# Reading an antibody interface on a HypC-family chaperone

The surface this antibody Fv covers is largely hydrophobic, formed by strands, loops and helices of a bacterial HypC/HybG/HupF family hydrogenase formation chaperone. Every structure and outcome here is computed, with no assay behind it.

Target sequence: MCLGIPGQIIEITDMQNQLATVRIGGVKRQVNVACIIDDQHPIESCVGDWVLVHVGFAMNRIDQDEAAETLGILQEIAAD

Starting design: VH: DVQLQESGPSLVKPSQTLSLTCSVTGDSVTSDFWSWIRKFPGNRLEYMGYVFPKGIIFYNPSLKSRISITRDTSKNQYYLDLNSVTTEDTATYYCANGLLSYWGQGTLVTVSA VL: DIVLTQSPATLSVTPGNSVSLSCRASQSVELDLHWYQQKSHESPRLLIKYAAIRESGIPSRFRGRGRGTRFRLSINSVETEDFGMYFCQQALDQLMTFGGGTKLEIK

Predicted structure:
């Protein structure tokens, strides 16, 4: 079971504090993206990325197939 | 097997700085994010803050002007400093990993004249 | 801040009976809701993560359900070792918050 809930970065809301809006299921939340930013991945490049979100931070990038699989598993368990 | 243990004084006077150490064994302080949580009399839990592997830090805004969390990778320890304490800071203090799946045993700190 | 409201504050039960504990969030936390048990003089223990996933070693009599703003923890056939405090906690926002707790006590 993965460490977080998948979400997609939809826009940067605060460049200085490295905050972005991430869509997590049916909700949008402000998320800190500092953990996934480096010299090769500047903050401007992260819009559209899929990430695992935990404690309001984007912990790491995941691909779209991984995101869909994880969401499917979590939603099935919770519906039970 | 990951184990955490809090250490520090059990009694602190008002206006002083409360300083606690968390010793981590079975994992590195750089391989996870590490948290401080406190439990007040009356069973209210409050999340205080954490430090991430890359050194990114989050502090509870209610504590932002008084709290500092640091780490020492050579000792595999991380620390809580809470400045200007009052009797309202009396609580049991816990260290824990970022998933809150491993907790220290907790240490009661009393702030009293 | 996301406020978590737990009810009831206290639940008195005879061992062998089943109980259900409630946690309500002031805004949606999706599935990012977790349950902890704390017995007297012990540290909190993670029971359920992501609304419904039991942590390793947690007995199957503990079951979680919910999504969004309403969550429940059920304990089927309560055993004497189950008495203590139960807390829900959300980790969706940067500031994690805990509910006020439900005390499970012997009737």
């Amino acid at each position: 079971m993965c460490l977080g809930i998948p979400g997609q970065i939809i826009e940067i809301t605060d460049m200085q504090n490295q905050l972005a809006t991430v869509r997590i299921g049916g909700v949008k939340r402000q998320v800190n993206v500092a953990c996934i930013i480096d010299d090769q991945h500047p903050i401007e490049s992260c819009v559209g990325d899929w990430v695992l979100v935990h404690v309001g931070f984007a912990m790491n990038r995941i691909d779209q197939d991984e995101a869909a699989e994880t969401l499917g598993i979590l939603q099935e368990i919770a519906a039970d | 097997d990951v184990q955490l243990q809090e250490s520090g004084p059990s009694l602190v006077k008002p206006s002083q700085t409360l300083s606690l150490t968390c010793s981590v064994t079975g994992d590195s302080v750089t391989s996870d994010f590490w948290s401080w949580i406190r439990k007040f009399p009356g069973n209210r839990l409050e999340y205080m803050g954490y430090v991430f592997p890359k050194g990114i830090i989050f502090y509870n805004p209610s504590l932002k002007s008084r709290i500092s969390i640091t780490r020492d990778t050579s000792k595999n320890q991380y620390y809580l400093d809470l400045n200007s304490v009052t009797t309202e800071d009396t609580a049991t203090y816990y260290c824990a990993n970022g998933l809150l799946s491993y907790w220290g045993q907790g240490t009661l700190v009393t702030v009293s004249a | 801040d996301i406020v978590l409201t737990q009810s009831p504050a206290t639940l008195s039960v005879t061992p062998g009976n089943s109980v259900s504990l409630s946690c309500r969030a002031s805004q949606s936390v999706e599935l990012d809701l977790h349950w902890y048990q704390q017995k007297s003089h012990e540290s909190p223990r993670l029971l359920i993560k992501y609304a419904a996933i039991r942590e390793s070693g947690i007995p199957s009599r503990f079951r979680g359900r919910g999504r969004g703003t309403r969550f429940r923890l059920s304990i089927n056939s309560v055993e004497t070792e189950d008495f203590g405090m139960y807390f829900c906690q959300q980790a969706l926002d940067q500031l994690m918050t805990f509910g006020g707790g439900t005390k499970l006590e012997i009737k």

Numbering runs sequentially along each chain, without an antibody scheme. Binder residues carry VH or VL, and all others belong to the target. Each step modifies the current lead, initially the starting design.

## Step 1

How does VH F52H+G98D compare with the current lead?

Result: It probably matches the lead, which stays. In CDR-H2, histidine keeps C35 and F57 but loses V55 and M59. In CDR-H3, aspartate adds a hydrogen bond to H54. Loss and gain may offset each other.

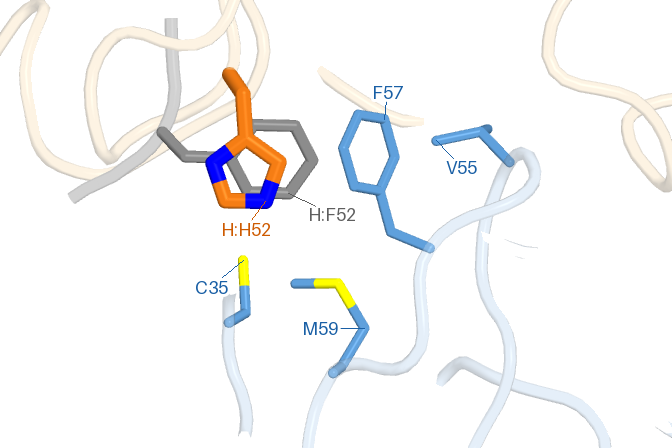
VH F52H beside target C35, V55, F57 and M59, with the old side chain gray, the new one orange and target residues blue. Dashes in these pictures mark polar contacts in a single prediction; some don't hold up in repeat predictions, and the text doesn't count them.

## Step 2

What happens to binding with VL L31F+D32F?

Result: Predicted binding increases, and both CDR-L1 replacements are kept. VL F31 adds I5 and Q75 to leucine's contacts with L74 and A78. VL F32 reaches beyond I5 to I24 and V53. Rings plausibly suit this nonpolar patch, especially in place of a carboxylate.

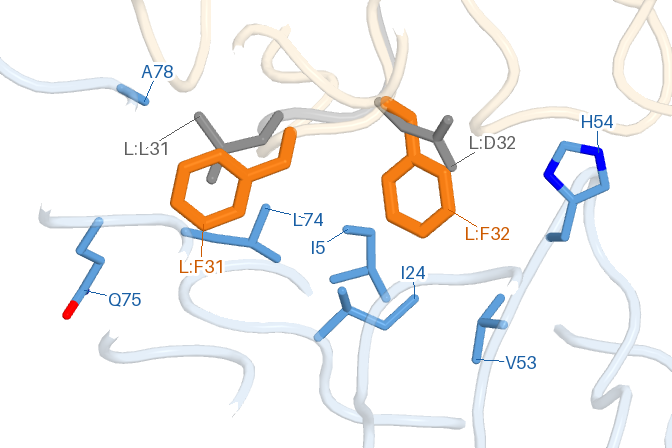
VL L31F+D32F among target I5, I24, V53, L74, Q75 and A78.

## Step 3

Will VH F33V+L99D with VL Y50R+D93E engage the target more strongly?

Result: No, far less strongly in the prediction. Valine in CDR-H1 loses H54 and V55, while VH D99 also leaves H54. Arginine in CDR-L2 lacks tyrosine's hydrogen bond to H54. VL E93 preserves the salt bridge with R29, so the withdrawal from H54 and V55 is the likelier cause.

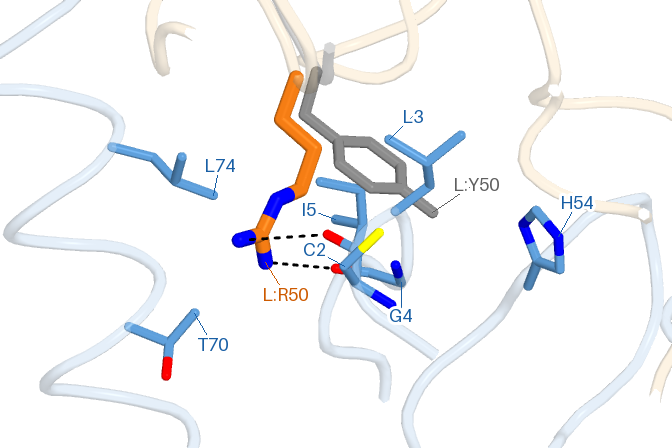
VL Y50R near target L3, G4, I5 and H54.

## Step 4

Does VH F52H+VL A91S compromise binding?

Result: No, it strengthens predicted binding, and both replacements carry forward. Histidine keeps F57 but releases C35 and M59, while VH F33 picks up F57 and M59. Serine in CDR-L3 loses a backbone hydrogen bond with V55. These contacts do not readily explain the gain.

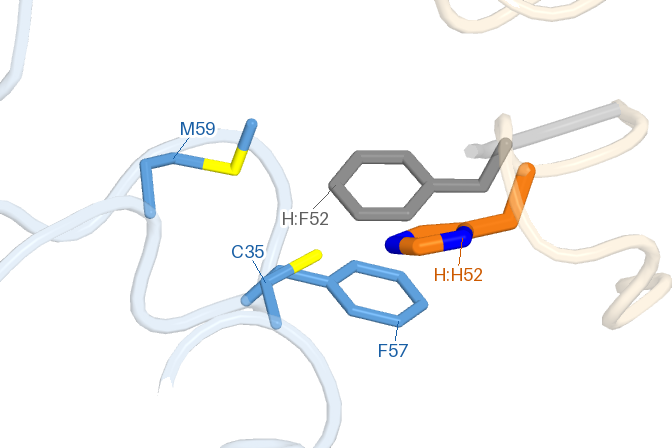
VH F52H beside target C35, F57 and M59.

## Step 5

Does VH T30S+H52F with VL F32L+M96L enhance binding?

Result: No, it sharply reduces predicted binding. VH F52 recovers C35 and M59, VL L96 still meets V55, and VH position 30 has no stable contact either way. VL L32 keeps I5 but loses I24 and V53, making the missing ring a plausible culprit.

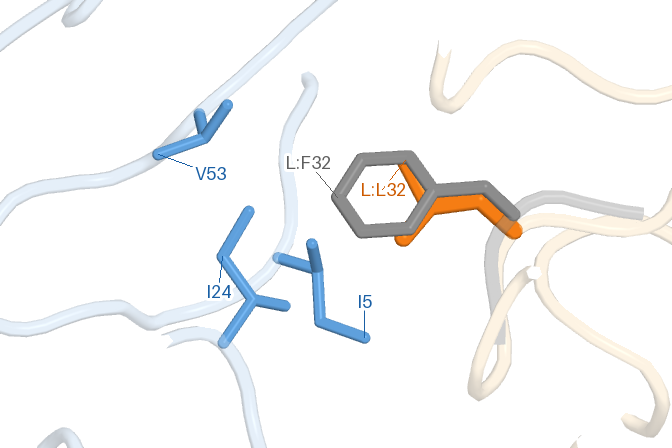
VL F32L beside target I5, I24 and V53.

## Step 6

How does VL Y50S+S91Y measure up against the current lead?

Result: It probably underperforms. VL Y50 lies along L3, G4 and I5, hydrogen bonding to H54 and the L3 backbone, whereas serine only grazes the target. VL Y91 gains H54 and a backbone hydrogen bond with V55, apparently too little compensation.

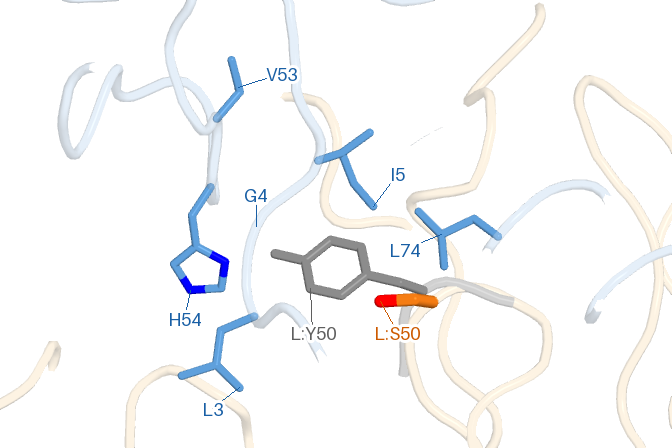
VL Y50S near target L3, G4, I5 and H54.

## Step 7

What does VH F33I+VL S91Y do to binding?

Result: Predicted binding falls steeply. Isoleucine holds H54 and V55 but misses F57 and M59. VL Y91 now rests against I5, while VL F31 loses I5 and VL F32 loses V53. Both shorter reach in VH and crowding in VL could contribute.

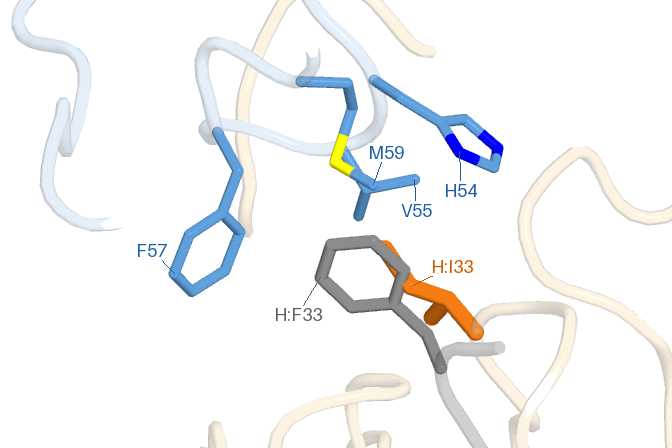
VH F33I beside target H54, V55, F57 and M59.

## Step 8

Will VL Y50E+S91I give a stronger hold?

Result: No, a weaker one is expected. Glutamate touches L3 and I5 and bonds to the G4 backbone, but loses the H54 hydrogen bond. VL I91 finds no lasting contact, and VL F32 loses V53. A charge may be a poor substitute for tyrosine's ring beside these nonpolar residues.

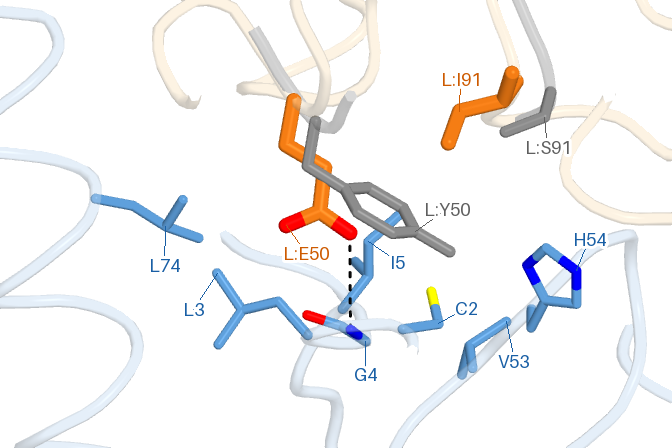
VL Y50E+S91I near target L3, G4, I5, V53 and H54.

## Step 9

Is binding compromised by VL S28P+E30P?

Result: Yes, in the model it is. VL position 28 stays marginal, but VL P30 gives up glutamate's contact with I24 and hydrogen bond to the G26 backbone, touching G25 and V27 instead. The prolines may also constrain CDR-L1.

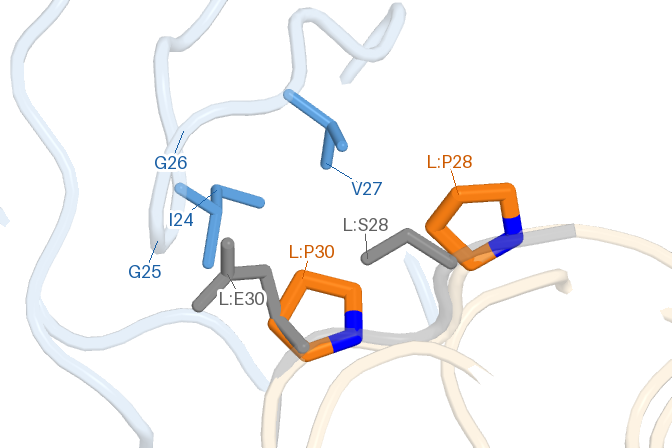
VL E30P+S28P beside target I24, G25, G26 and V27.

## Step 10

Does the VL S28A+Y50H variant improve binding?

Result: No, predicted binding is greatly reduced. VL position 28 hardly meets the target before or after. Histidine retains L3 and I5 but loses tyrosine's hydrogen bonds to L3 and H54, suggesting that a shorter ring cannot do the same job.

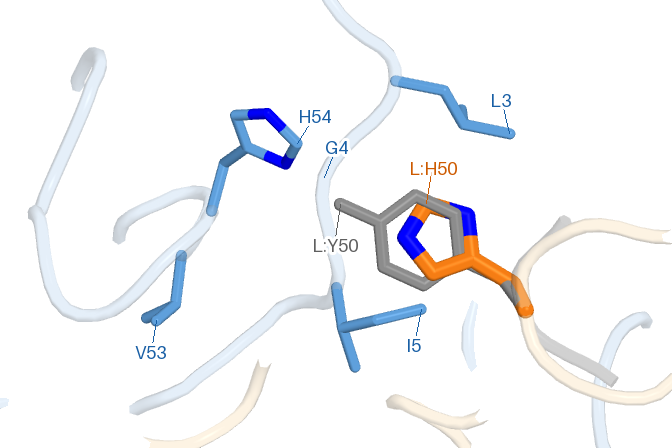
VL Y50H near target L3, G4, I5 and H54.

## Step 11

How does VL S28D+Y50R+S91N+L92N fare against the current lead?

Result: It probably does far worse. The changes remove VL Y50's ring and the leucine lying against R29, introducing polar or charged groups. The variant cannot be placed reliably on the target, so no new contacts explain the drop.

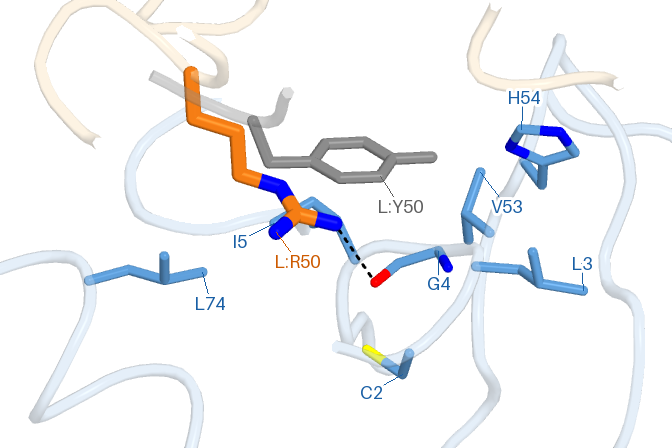
VL Y50R with target L3, G4, I5 and H54.

## Step 12

What happens to binding after VH P53K+L100Y?

Result: Computed binding increases, and both replacements join the lead. Lysine in CDR-H2 just brushes C35 and M59, where proline had no stable contact. VH position 100 in CDR-H3 makes none with either residue. The contacts explain little, though altered loop shape is possible.

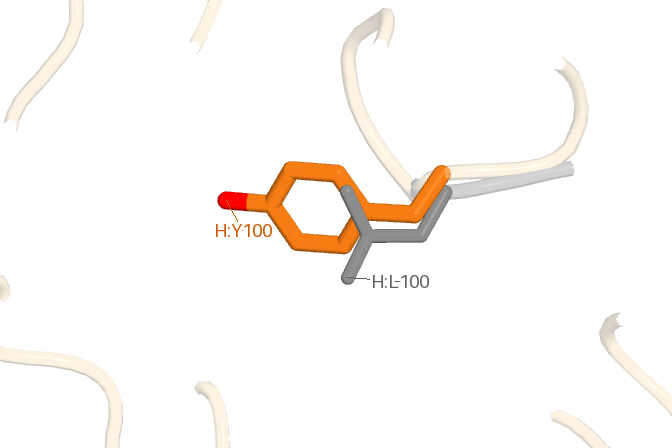
VH L100Y, with no target residue near enough to draw.

## Step 13

Will VH H52F+VL F32L bind more strongly?

Result: No, less strongly according to the prediction. VH F52 trades F57 for C35 and M59. VL L32 shifts toward G4 and H54, keeping I5 but again abandoning I24 and V53, and VL E30 loses its G26 hydrogen bond. This echoes step 5, although the pair remains unseparated.

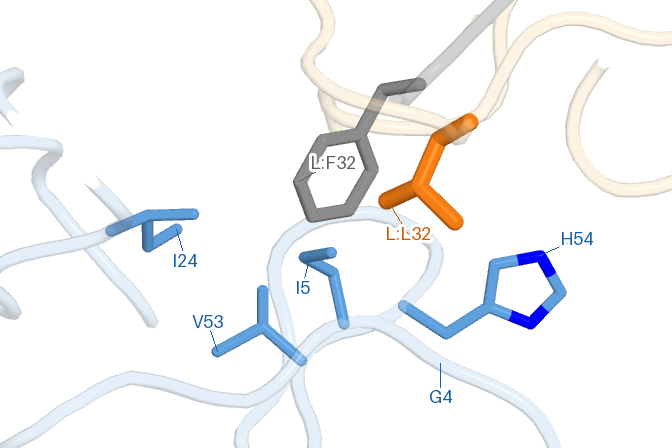
VL F32L among target G4, I5, I24, V53 and H54.

## Step 14

Does VH T30S+VL F31L weaken binding?

Result: Yes, predicted binding suffers. Leucine keeps I5 and L74 but loses Q75 and A78. Since VH position 30 remains away from the interface, removal of the ring between strand and helix is the likelier cause.

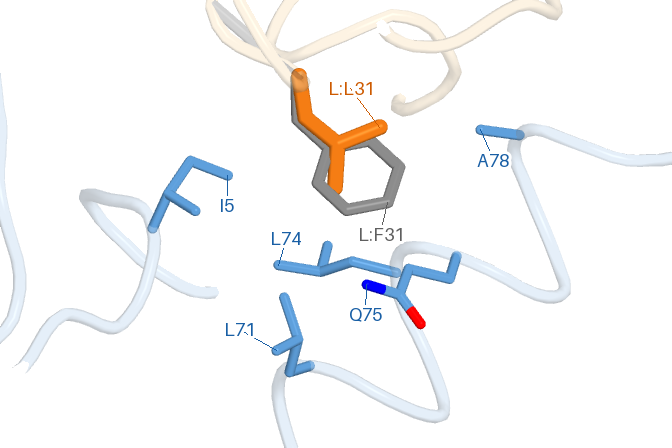
VL F31L beside target I5, L74, Q75 and A78.

## Step 15

Does VH H52F+I56F with VL F31Y+Q94E enhance binding?

Result: Yes, it enhances predicted binding, and all four are kept. VH F52 adds C35 and M59, while VH F56 extends from F57 to N32 and A34. VL E94 is peripheral, like the glutamine before it. VL Y31 keeps I5 and L74 but loses Q75 and A78, so those contacts seem dispensable. Broader CDR-H2 packing may explain the gain, though no replacement is isolated.

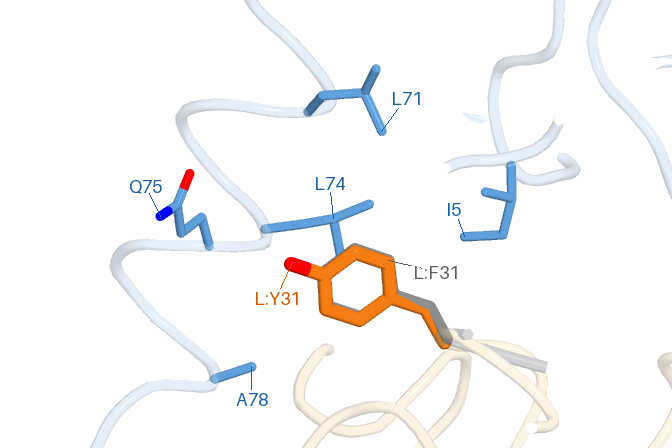
VL F31Y beside target I5, L74, Q75 and A78.

## Step 16

How does VL Y31L+F32E compare with the current lead?

Result: It probably falls far short. Leucine retains L74 but loses I5. Glutamate keeps I5, leaves I24 and V53, and hydrogen bonds to H54, which VL Y50 no longer does. New backbone hydrogen bonds from CDR-L3 to V55 and G56 apparently cannot replace the aromatic packing.

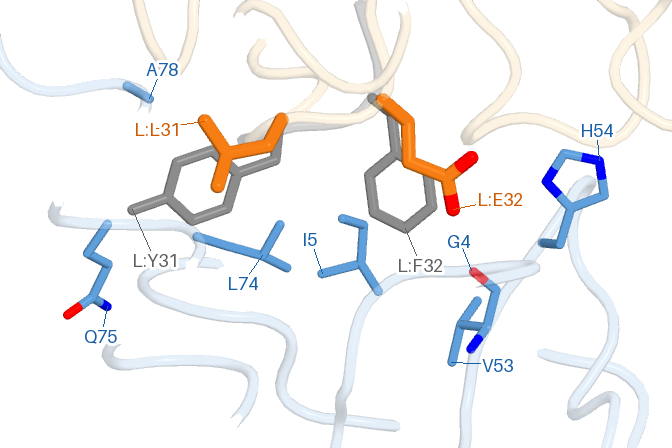
VL Y31L+F32E among target I5, V53, H54 and L74.

## The resulting design

The best design overall comes from step 15. It carries VH P53K+I56F+L100Y and VL L31Y+D32F+A91S+Q94E, and is predicted to bind far better than the start, with a confidently modelled interface.

Final design: VH: DVQLQESGPSLVKPSQTLSLTCSVTGDSVTSDFWSWIRKFPGNRLEYMGYVFKKGFIFYNPSLKSRISITRDTSKNQYYLDLNSVTTEDTATYYCANGLYSYWGQGTLVTVSA VL: DIVLTQSPATLSVTPGNSVSLSCRASQSVEYFLHWYQQKSHESPRLLIKYAAIRESGIPSRFRGRGRGTRFRLSINSVETEDFGMYFCQQSLDELMTFGGGTKLEIK

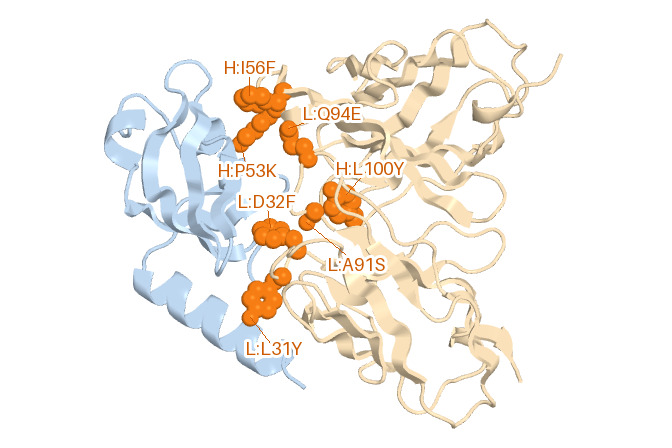
The whole final complex, with the target pale blue, the binder pale orange and side chains that differ from the start as orange spheres.

## What does this target want from a binder?

The predictions favor aromatic side chains across its hydrophobic face. In VL, that means phenylalanine at 32 against I5, I24 and V53, phenylalanine or tyrosine at 31 against I5 and L74, and tyrosine at 50, covering G4 and I5 while hydrogen bonding to H54.

In VH, they favor F33 spanning H54, V55, F57 and M59. The best design adds VH F52 and VH F56 around F57, although histidine at VH 52 also appears in improved designs.

Polar contacts complete the modelled interface: VL E30 with the G26 backbone, VH K54 with the A34 backbone, and salt bridges from VL D93 to R29 and framework VL R65 to D80.

The predictions disfavor smaller or charged substitutes for the rings at VL 31, 32 and 50 and VH 33, bulky residues at VL 91, and paired prolines at VL 28 and 30. Because replacements always come in groups here, each preference is an inference.